Side-chain swaps in an antibody Fv against VF530

The target was the DNA-binding protein VF530 from Photobacterium, possibly a single domain of it.

Target sequence: MIEEQQNNPLHGLKLEVLLTELIDFYGWEILGTAMRFHCFNTNPTLEGCVKFFRKTEWAREKLENFYLSRFKRMPRASEAEFSLPPRKRTFAVGILPREPMVLTVESIELSQAKAASAHKERSRGPRRR

Starting Fv, numbered sequentially along each chain: VH: QVQLQESGPGLVKPSETLSLTCTVSGFSVGSYRWHWVRQAPGKGLEWLGVIGLLGSTKYNTPFTSRLTISVDTSKNQFSLKLSSVTAADTAVYYCARGGGRSFDHWGQGTLVTVSS VL: EIVLTQSPDFQSVTPKEKVTITCRASQSVSSFLHWYQQKPDQSPKLLIKHASTLQSGIPSRFSGSGSGTDFTLTINSLEAEDAATYYCQQGHSYPYTFGQGTKLEIK

Structure prediction before any mutation:
Amino acid sequence: MIEEQQNNPLHGLKLEVLLTELIDFYGWEILGTAMRFHCFNTNPTLEGCVKFFRKTEWAREKLENFYLSRFKRMPRASEAEFSLPPRKRTFAVGILPREPMVLTVESIELSQAKAASAHKERSRGPRRR
Amino acid sequence: QVQLQESGPGLVKPSETLSLTCTVSGFSVGSYRWHWVRQAPGKGLEWLGVIGLLGSTKYNTPFTSRLTISVDTSKNQFSLKLSSVTAADTAVYYCARGGGRSFDHWGQGTLVTVSS
Amino acid sequence: EIVLTQSPDFQSVTPKEKVTITCRASQSVSSFLHWYQQKPDQSPKLLIKHASTLQSGIPSRFSGSGSGTDFTLTINSLEAEDAATYYCQQGHSYPYTFGQGTKLEIK
């Protein structure tokens, strides 16, 4: 039976398959740089990662957000759905997955440095809301 | 460091089955996609097929009826069998690791000659 | 099946010159076009992944550009060790395919 209401690439996607797609495209080094999980960085295996993400819901949600935003390049969650787990979100008819974002260690580190700099500027004093 | 090594008979008779094994070191064979690519003498590269992390396979169209790729996780190996070979199957056979829809590590290759 | 056509098939080049090799796909492959170098009696070596990402250990004189159907590999200031056959490969859809190759020789 098929649910016609959701255009969510995570729907029906098993965790093992999700991880397989990410590992195949990005590799362990890129995943470990983007998401600092021990299971990506220390003797990584698919089985070990599956076990970790099954036990650790917040980490699984981070993985799922990465899948939607980087691998499938889906739009950001609406305000109505922002608090939902990524797997439970819906997308409008006609919003389709796009080709995966190409990432390098360098591009991730640059993006992380820009985010850290922007955060410091906002937090240096009571400035903006 | 990932290393790949092809092994198998260098001479195969016509109509028989070509059988090769790729031994993987440095990473678990279960953590990547693995490909076979061949190159006839003096010719270009030809992709044969792939086996994925979950054991699914995809073969290039001319080989769908003759090619089998399999994995043996206990030996950290993956294998190729090509049935009903002819002289046209004479080539250097490479095993390769998939990464980002490319081939980021290659074995050194093994020449297989199909001849009586 | 996506056909990749390289140009030229063969080129004899003076050291220190700039070399450009093109690869044209029969349909869009987005950025999933890769370049390999193969020296005589050696395995192919990945030079550039995803059109423009230079691989670790590859000299900076190599670069790649393009997207969609038209791609270019550039060697700035060719060196003698660059004599090899160069292949493009698409990873957009199965079956993965290679261009026919471009053989570079050094004068």
């Amino acid at each position: 039976m098929i649910e016609e209401q959701q255009n969510n690439p995570l729907h029906g996607l098993k965790l093992e398959v999700l991880l397989t797609e990410l590992i195949d495209f990005y590799g362990w080094e890129i995943l470990g740089t983007a998401m600092r999980f021990h299971c990506f960085n220390t003797n990584p295996t698919l089985e070990g990662c599956v076990k970790f993400f099954r036990k650790t819901e917040w980490a699984r949600e981070k993985l799922e957000n990465f899948y939607l935003s980087r691998f499938k390049r889906m739009p950001r969650a609406s305000e109505a759905e922002f608090s939902l787990p990524p797997r439970k979100r819906t997308f409008a008819v006609g919003i389709l997955p796009r080709e995966p974002m190409v990432l390098t260690v360098e591009s991730i580190e640059l993006s992380q440095a820009k985010a850290a700099s922007a955060h410091k500027e906002r937090s240096r004093g009571p400035r903006r809301r | 460091q990932v290393q790949l090594q092809e092994s198998g008979p260098g001479l195969v008779k016509p109509s028989e089955t070509l059988s090769l094994t790729c031994t993987v070191s440095g990473f678990s064979v279960g953590s990547y996609r693995w490909h076979w690519v061949r190159q006839a003498p003096g010719k270009g590269l030809e992709w044969l097929g792939v086996i994925g992390l979950l054991g699914s396979t995809k073969y290039n169209t001319p080989f769908t009826s003759r090619l089998t790729i399999s994995v043996d996780t206990s030996k950290n190996q993956f294998s190729l069998k090509l049935s009903s070979v002819t002289a046209a199957d004479t080539a250097v056979y490479y095993c390769a690791r998939g990464g980002g829809r490319s081939f980021d590590h290659w074995g050194q290759g093994t020449l297989v000659t199909v001849s009586s | 099946e996506i056909v990749l056509t390289q140009s030229p098939d063969f080129q004899s080049v003076t050291p220190k010159e700039k070399v450009t090799i093109t690869c044209r796909a029969s349909q869009s492959v987005s950025s999933f076009l890769h370049w390999y170098q193969q020296k005589p009696d050696q395995s192919p070596k990945l030079l550039i992944k995803h059109a423009s990402t230079l691989q670790s250990g590859i000299p900076s004189r190599f670069s790649g550009s393009g997207s969609g159907t038209d791609f270019t590999l550039t060697i700035n200031s060719l060196e003698a060790e660059d004599a090899a056959t160069y292949y493009c490969q698409q990873g957009h859809s199965y079956p993965y395919t290679f261009g026919q190759g471009t053989k570079l020789e050094i004068k």

All structures and binding outcomes here were computed, not measured.

The first candidate carried heavy S31D and R33S. Heavy S31 had rested against target W28, and R33 had formed a salt bridge with target D24. Predicted binding with these swaps improved greatly, and the candidate became the template, the best design so far and the base for further swaps. D31 kept the W28 contact and added a hydrogen bond to the backbone of target L46, while S33 hydrogen-bonded to D24. Heavy L54 also reached target T20. Shedding the long arginine may have let the loops settle closer, though neither swap was tested alone.

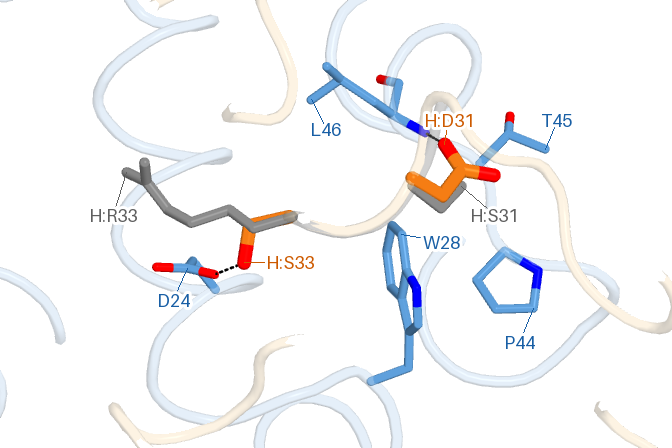
Heavy S31D and R33S near target D24, W28 and L46, with old side chains gray, new ones orange and target residues blue. In every panel, a dashed line is a polar contact in that particular model; the description keeps to bonds found in a majority of the models.

Next came heavy L54W with light F32H. The leucine had lain against target E16, V17 and T20, and the phenylalanine against target F25 and E99. Relative to the template, predicted affinity was sharply lowered. The model could not place this Fv reliably, so the new contacts were unknown. Tryptophan may have been too bulky for that helical surface.

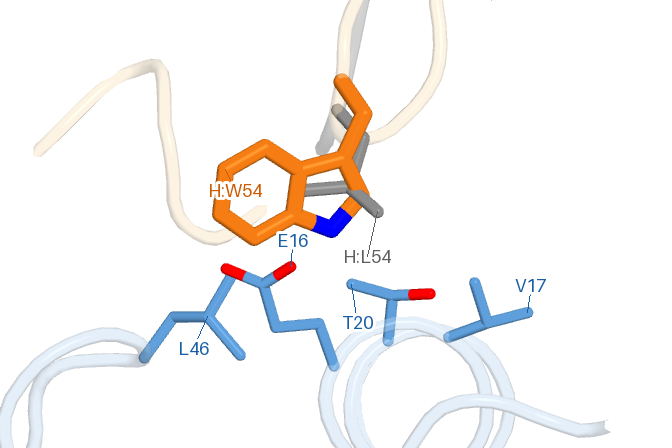
Heavy L54W, laid onto the template's pose, beside target E16, V17, T20 and L46.

The third candidate combined heavy Y32K and G99S with light S31N and F32Y. Heavy Y32 had leaned on target W28, and G99 had grazed target D24 and F25. Light S31 had brushed target V102, while F32 met target F25 and E99. With these swaps, binding was expected to be badly compromised. No dependable pose emerged. Losing the aromatic partner of W28 was one possible cause.

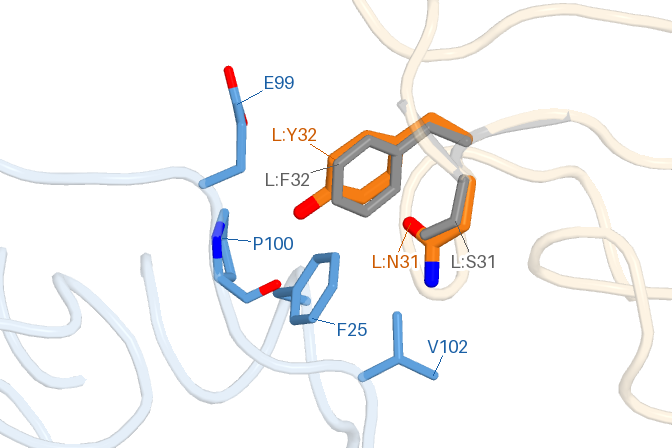
Light F32Y and S31N, laid onto the template's pose, near target F25, E99 and V102.

Heavy G30S and S56K were then tried with light F32L and H92R. Neither heavy residue had steadily touched the target, whereas both light residues had met target E99, and F32 also target F25. The direction of predicted binding was upward, and all four swaps entered the template. Light L32 lay against target F25 and V102, R92 formed a salt bridge with E99, heavy S30 grazed target L46, and K56 made no lasting contact. Elsewhere, target D24 lost hydrogen bonds to heavy S33 and G100 but gained a salt bridge with heavy R101. Leucine plausibly suited the hydrophobic patch and arginine the nearby acid, but their shares could not be separated.

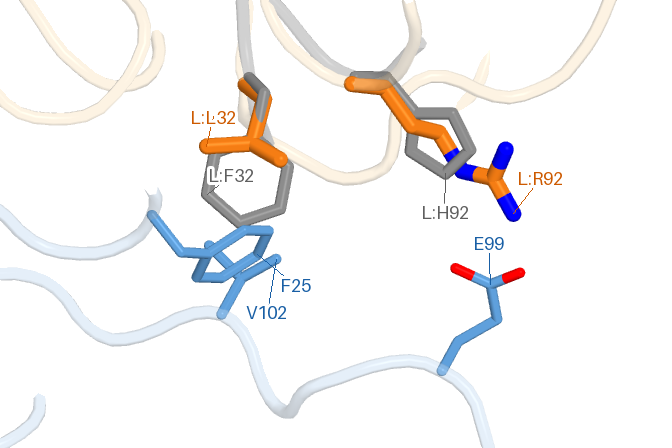
Light F32L and H92R near target F25, E99 and V102, with the old binder laid onto the new pose.

The fifth candidate paired heavy D31R with light S31L. Heavy D31 had touched target T45 and made backbone-mediated hydrogen bonds with target W28 and L46, and light S31 had skimmed target V102. In this variant, modelled recognition of the target was poorer. Heavy R31 kept the W28 bond but traded T45 and L46 for target P44. Light L31 settled against V102, and light Y94 lost its hydrogen bond to target D24. The added packing apparently did not repay these losses.

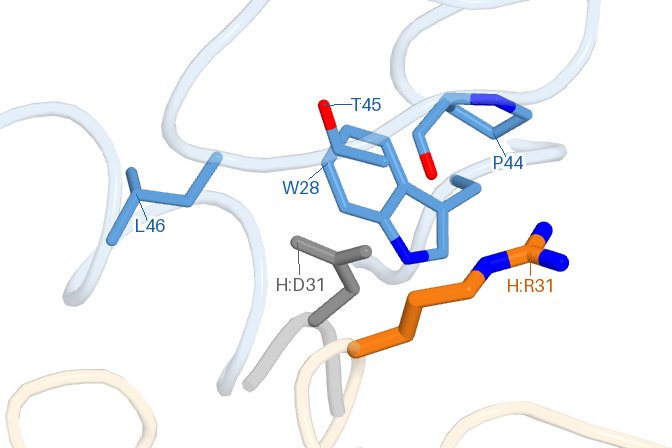
Heavy D31R beside target W28, P44, T45 and L46.

Heavy S30G and L54Q followed. S30 had only grazed target L46, while L54 had covered target E16, V17, T20 and L46. Predicted binding with this pair worsened greatly. G30 made no steady contact, and Q54 kept E16 and T20 but let go of V17 and L46. The light Y94 bond also disappeared. A polar amide was probably a poor substitute for leucine against those hydrophobic side chains.

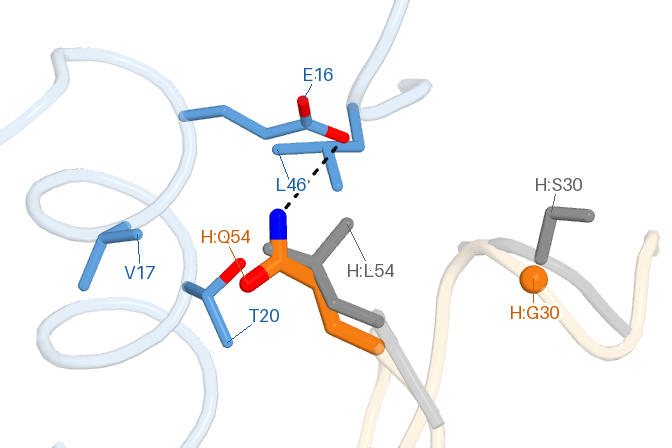
Heavy L54Q and S30G beside target E16, V17, T20 and L46.

The seventh candidate carried heavy D31S, R101N and S102V with light R92N. Heavy D31 had held target W28, T45 and L46, R101 had engaged target D24 and F25, and S102 had no steady partner. Light R92 had paired with target E99. Computed affinity fell far below the template's. Heavy S31 bonded to W28 and the backbone of target P44, and N101 to the backbone of F25, while heavy V102 and light N92 made no lasting contact. Losing salt bridges to the target's acids along with the L46 bond may have been too much at once.

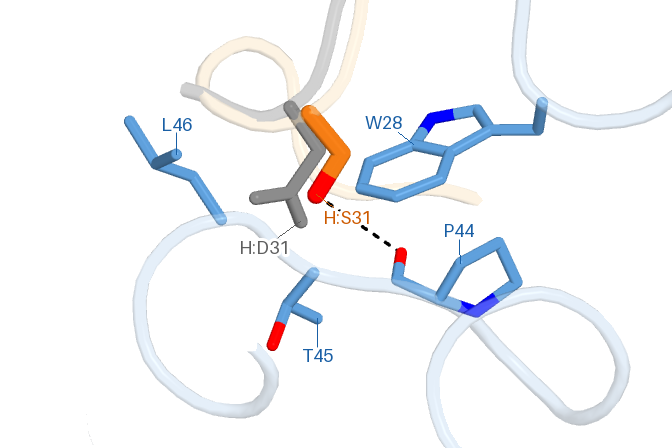
Heavy D31S near target W28, P44, T45 and L46.

Heavy G100V was next combined with light L32G. The glycine had lightly touched target I23 through G27, and the leucine had rested on target F25 and V102. Binding was predicted to be severely compromised, and the Fv found no trustworthy placement. Valine may have crowded a close backbone approach, while glycine at light 32 removed a hydrophobic side chain.

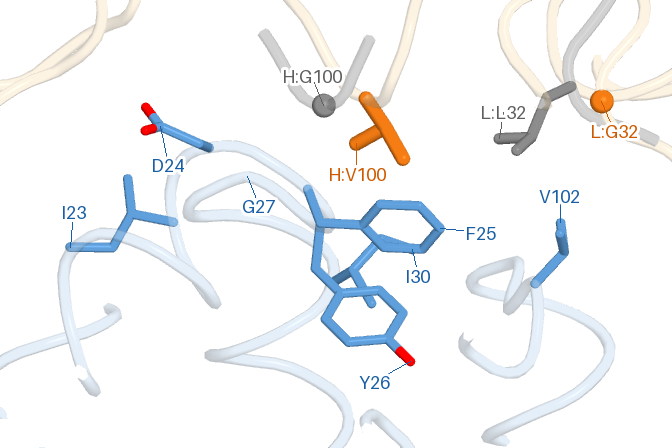
Heavy G100V and light L32G near target I23 through G27, I30 and V102.

The ninth candidate made the swaps heavy L53V and L54I and light L32I and T53V. The heavy leucines had together covered target E16, V17, T20, I23 and L46. Light L32 had met target F25 and V102, and T53 had hydrogen-bonded to target E106. Predicted binding moved steeply downward, with no reliable pose to inspect. Valine and isoleucine branch closer to the backbone than leucine and may have fitted poorly, and valine also lacks the hydroxyl of threonine.

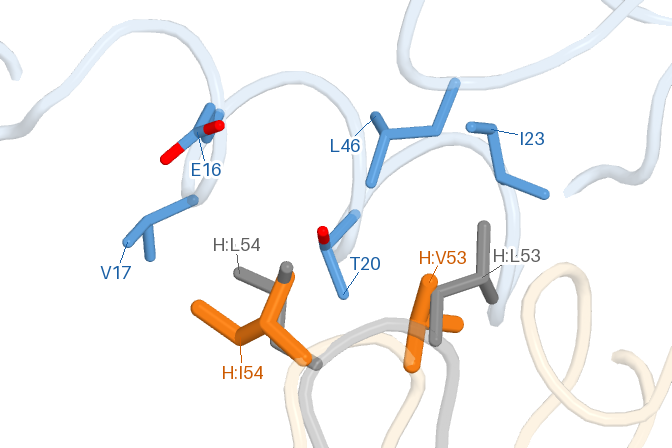
Heavy L54I and L53V beside target E16, V17, T20, I23 and L46.

Light S30H and L32F came next. S30 had brushed target V102, and L32 had sat against target F25 and V102. In this variant, predicted recognition was much poorer. H30 pressed on V102 and F32 kept the leucine's partners, but light Y94 lost its bond to target D24. The contacts did not explain so large a drop.

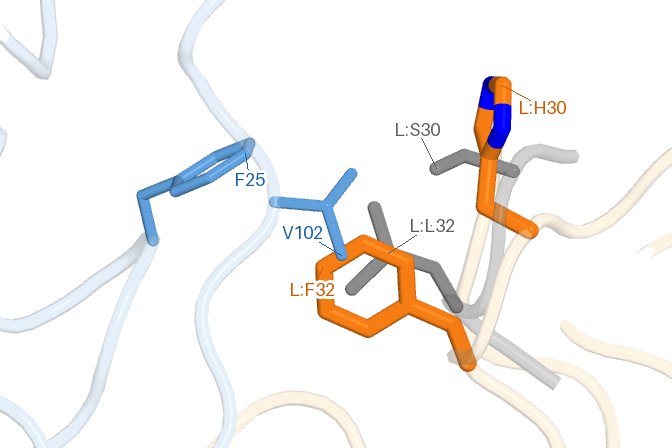
Light L32F and S30H beside target F25 and V102.

The eleventh candidate joined heavy S30N, D31P and L54F to light Y94W. All three heavy residues had touched target L46, with D31 also bonding to target W28 and L54 lying along target E16, V17 and T20. Light Y94 had bonded to target D24. Modelled binding with these swaps worsened drastically, and the pose was uncertain. Proline lacks a backbone NH and tryptophan lacks tyrosine's hydroxyl, so lost hydrogen bonds were a plausible cause.

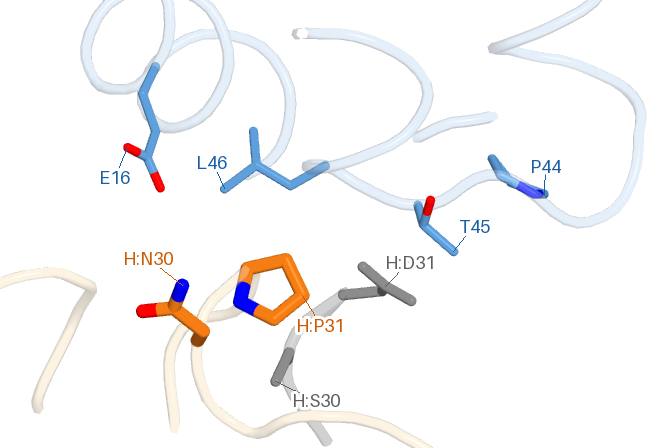
Heavy D31P and S30N near target E16, P44, T45 and L46.

Heavy Y32R, L54I and G100Y were then tried with light Y96S. Heavy Y32 had leaned on target W28, L54 on the patch around target V17, and G100 lightly on target I23 through G27. Light Y96 had just reached target D24. Relative to the template, predicted affinity was greatly lowered. No pose could be trusted, though a tyrosine ring seemed unlikely to fit where glycine had been.

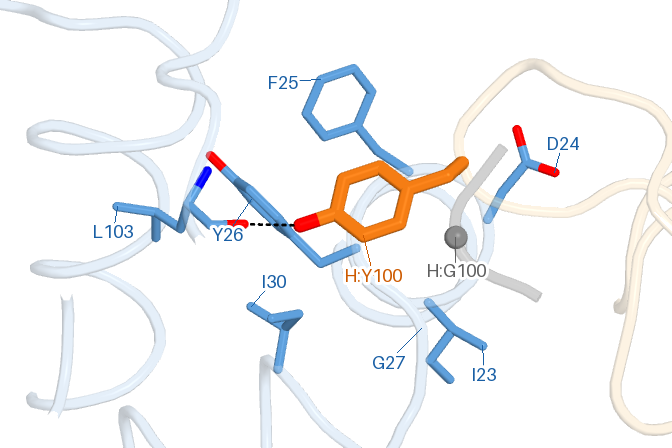
Heavy G100Y near target I23 through G27, I30 and L103.

The thirteenth candidate carried heavy D31S and R101L with light L32Y and R92G. Heavy D31 had held target W28, T45 and L46, the arginines had paired with target D24 and E99, and light L32 had covered target F25 and V102. Binding was expected to be heavily compromised. The pose shifted, with heavy S31 bonding to target P44 in place of L46 and L101 keeping only F25. Light Y32 met target F25, E99 and P100, and G92 had no steady partner. New hydrogen bonds elsewhere apparently could not offset the lost interactions.

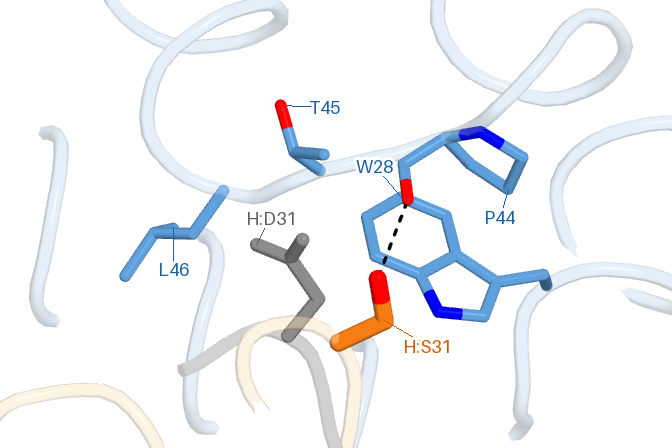
Heavy D31S beside target W28, P44, T45 and L46.

Light T53N and R92T changed the residues that had hydrogen-bonded to target E106 and formed a salt bridge with target E99, respectively. The predicted direction for binding was downward. N53 only grazed target T104, and T92 scarcely reached E99. Loosening the light chain's hold on both acids probably contributed.

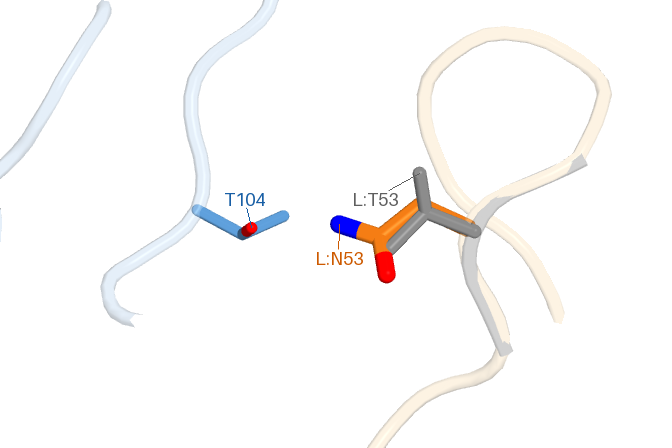
Light T53N near target T104, with the old binder laid onto the new pose.

The fifteenth candidate paired heavy Y32R with G100S. Y32 had rested on target W28, and G100 had skimmed target I23 through G27. In this variant, computed recognition was far poorer, and the model settled on no clear pose. Even serine may have been too large at heavy 100, or W28 may have needed its aromatic neighbour.

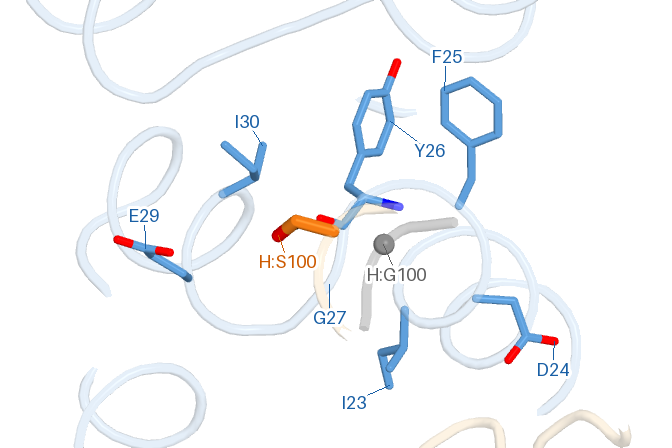
Heavy G100S near target I23 through G27, E29 and I30.

Heavy R101N and S102Y followed. R101 had paired with target D24 and lain against target F25, while S102 had no steady contact. Predicted binding with these swaps held about level, and the template was kept. N101 only brushed F25, but Y102 hydrogen-bonded to target E29, heavy L53 used its backbone to bond to D24, and light S52 bonded to target E106. These gains may have balanced the losses, which included the light R92 salt bridge and the light Y94 bond.

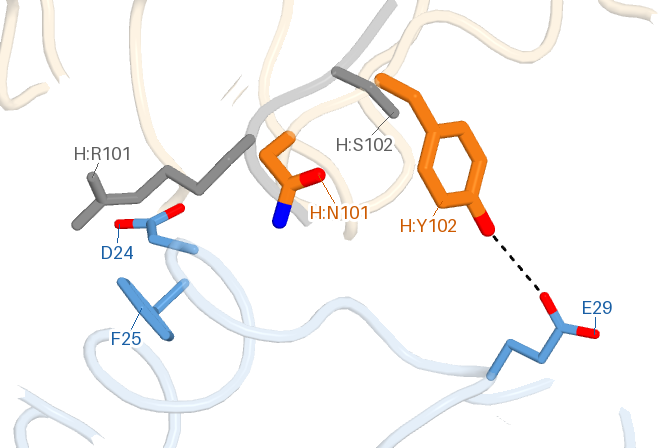
Heavy R101N and S102Y beside target D24, F25 and E29.

The seventeenth candidate combined heavy F103L with light Y96F. Heavy F103 had made no steady contact, and light Y96 had grazed target D24. Relative to the template, predicted affinity was raised, and both swaps were kept. Neither new residue steadily touched the target, and light R92 lost its salt bridge with target E99, so the contacts did not explain the gain. Altered packing between the heavy and light chains was one possibility.

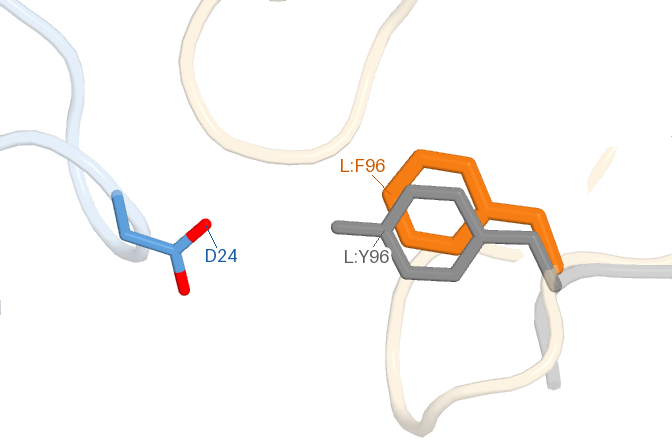
Light Y96F near target D24.

That candidate was the best overall, predicted to bind far better than the starting Fv. It carried heavy G30S, S31D, R33S, S56K and F103L, and light F32L, H92R and Y96F.

Final Fv: VH: QVQLQESGPGLVKPSETLSLTCTVSGFSVSDYSWHWVRQAPGKGLEWLGVIGLLGKTKYNTPFTSRLTISVDTSKNQFSLKLSSVTAADTAVYYCARGGGRSLDHWGQGTLVTVSS VL: EIVLTQSPDFQSVTPKEKVTITCRASQSVSSLLHWYQQKPDQSPKLLIKHASTLQSGIPSRFSGSGSGTDFTLTINSLEAEDAATYYCQQGRSYPFTFGQGTKLEIK

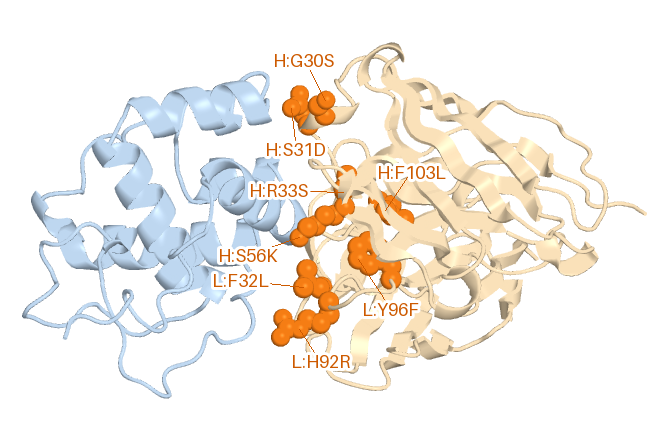
The final complex, with the target pale blue, the binder pale orange and side chains that differ from the start as orange spheres.

On the heavy chain, the predictions favored aspartate at 31 to engage target W28, T45 and L46, paired with serine at 33, and tyrosine at 32 against W28. They favored leucines at heavy 53 and 54 over target V17, T20, I23 and L46, and glycine at heavy 100, where room appeared scarce. Heavy R101 served target D24 and F25, although asparagine was tolerated alongside heavy Y102. On the light chain, they favored leucine at 32 against target F25 and V102, H50 against target I30 and T104, and the hydroxyl-bearing T53 and Y94 for target E106 and D24. Light R92 stayed, but its salt bridge appeared dispensable.

The predictions disfavored any side chain tried at heavy 100, positive charge at heavy 31 or 32, polar, aromatic or beta-branched residues at heavy 54, and a return to aromatics at light 32. Because swaps always came in groups, each of these preferences remained an inference.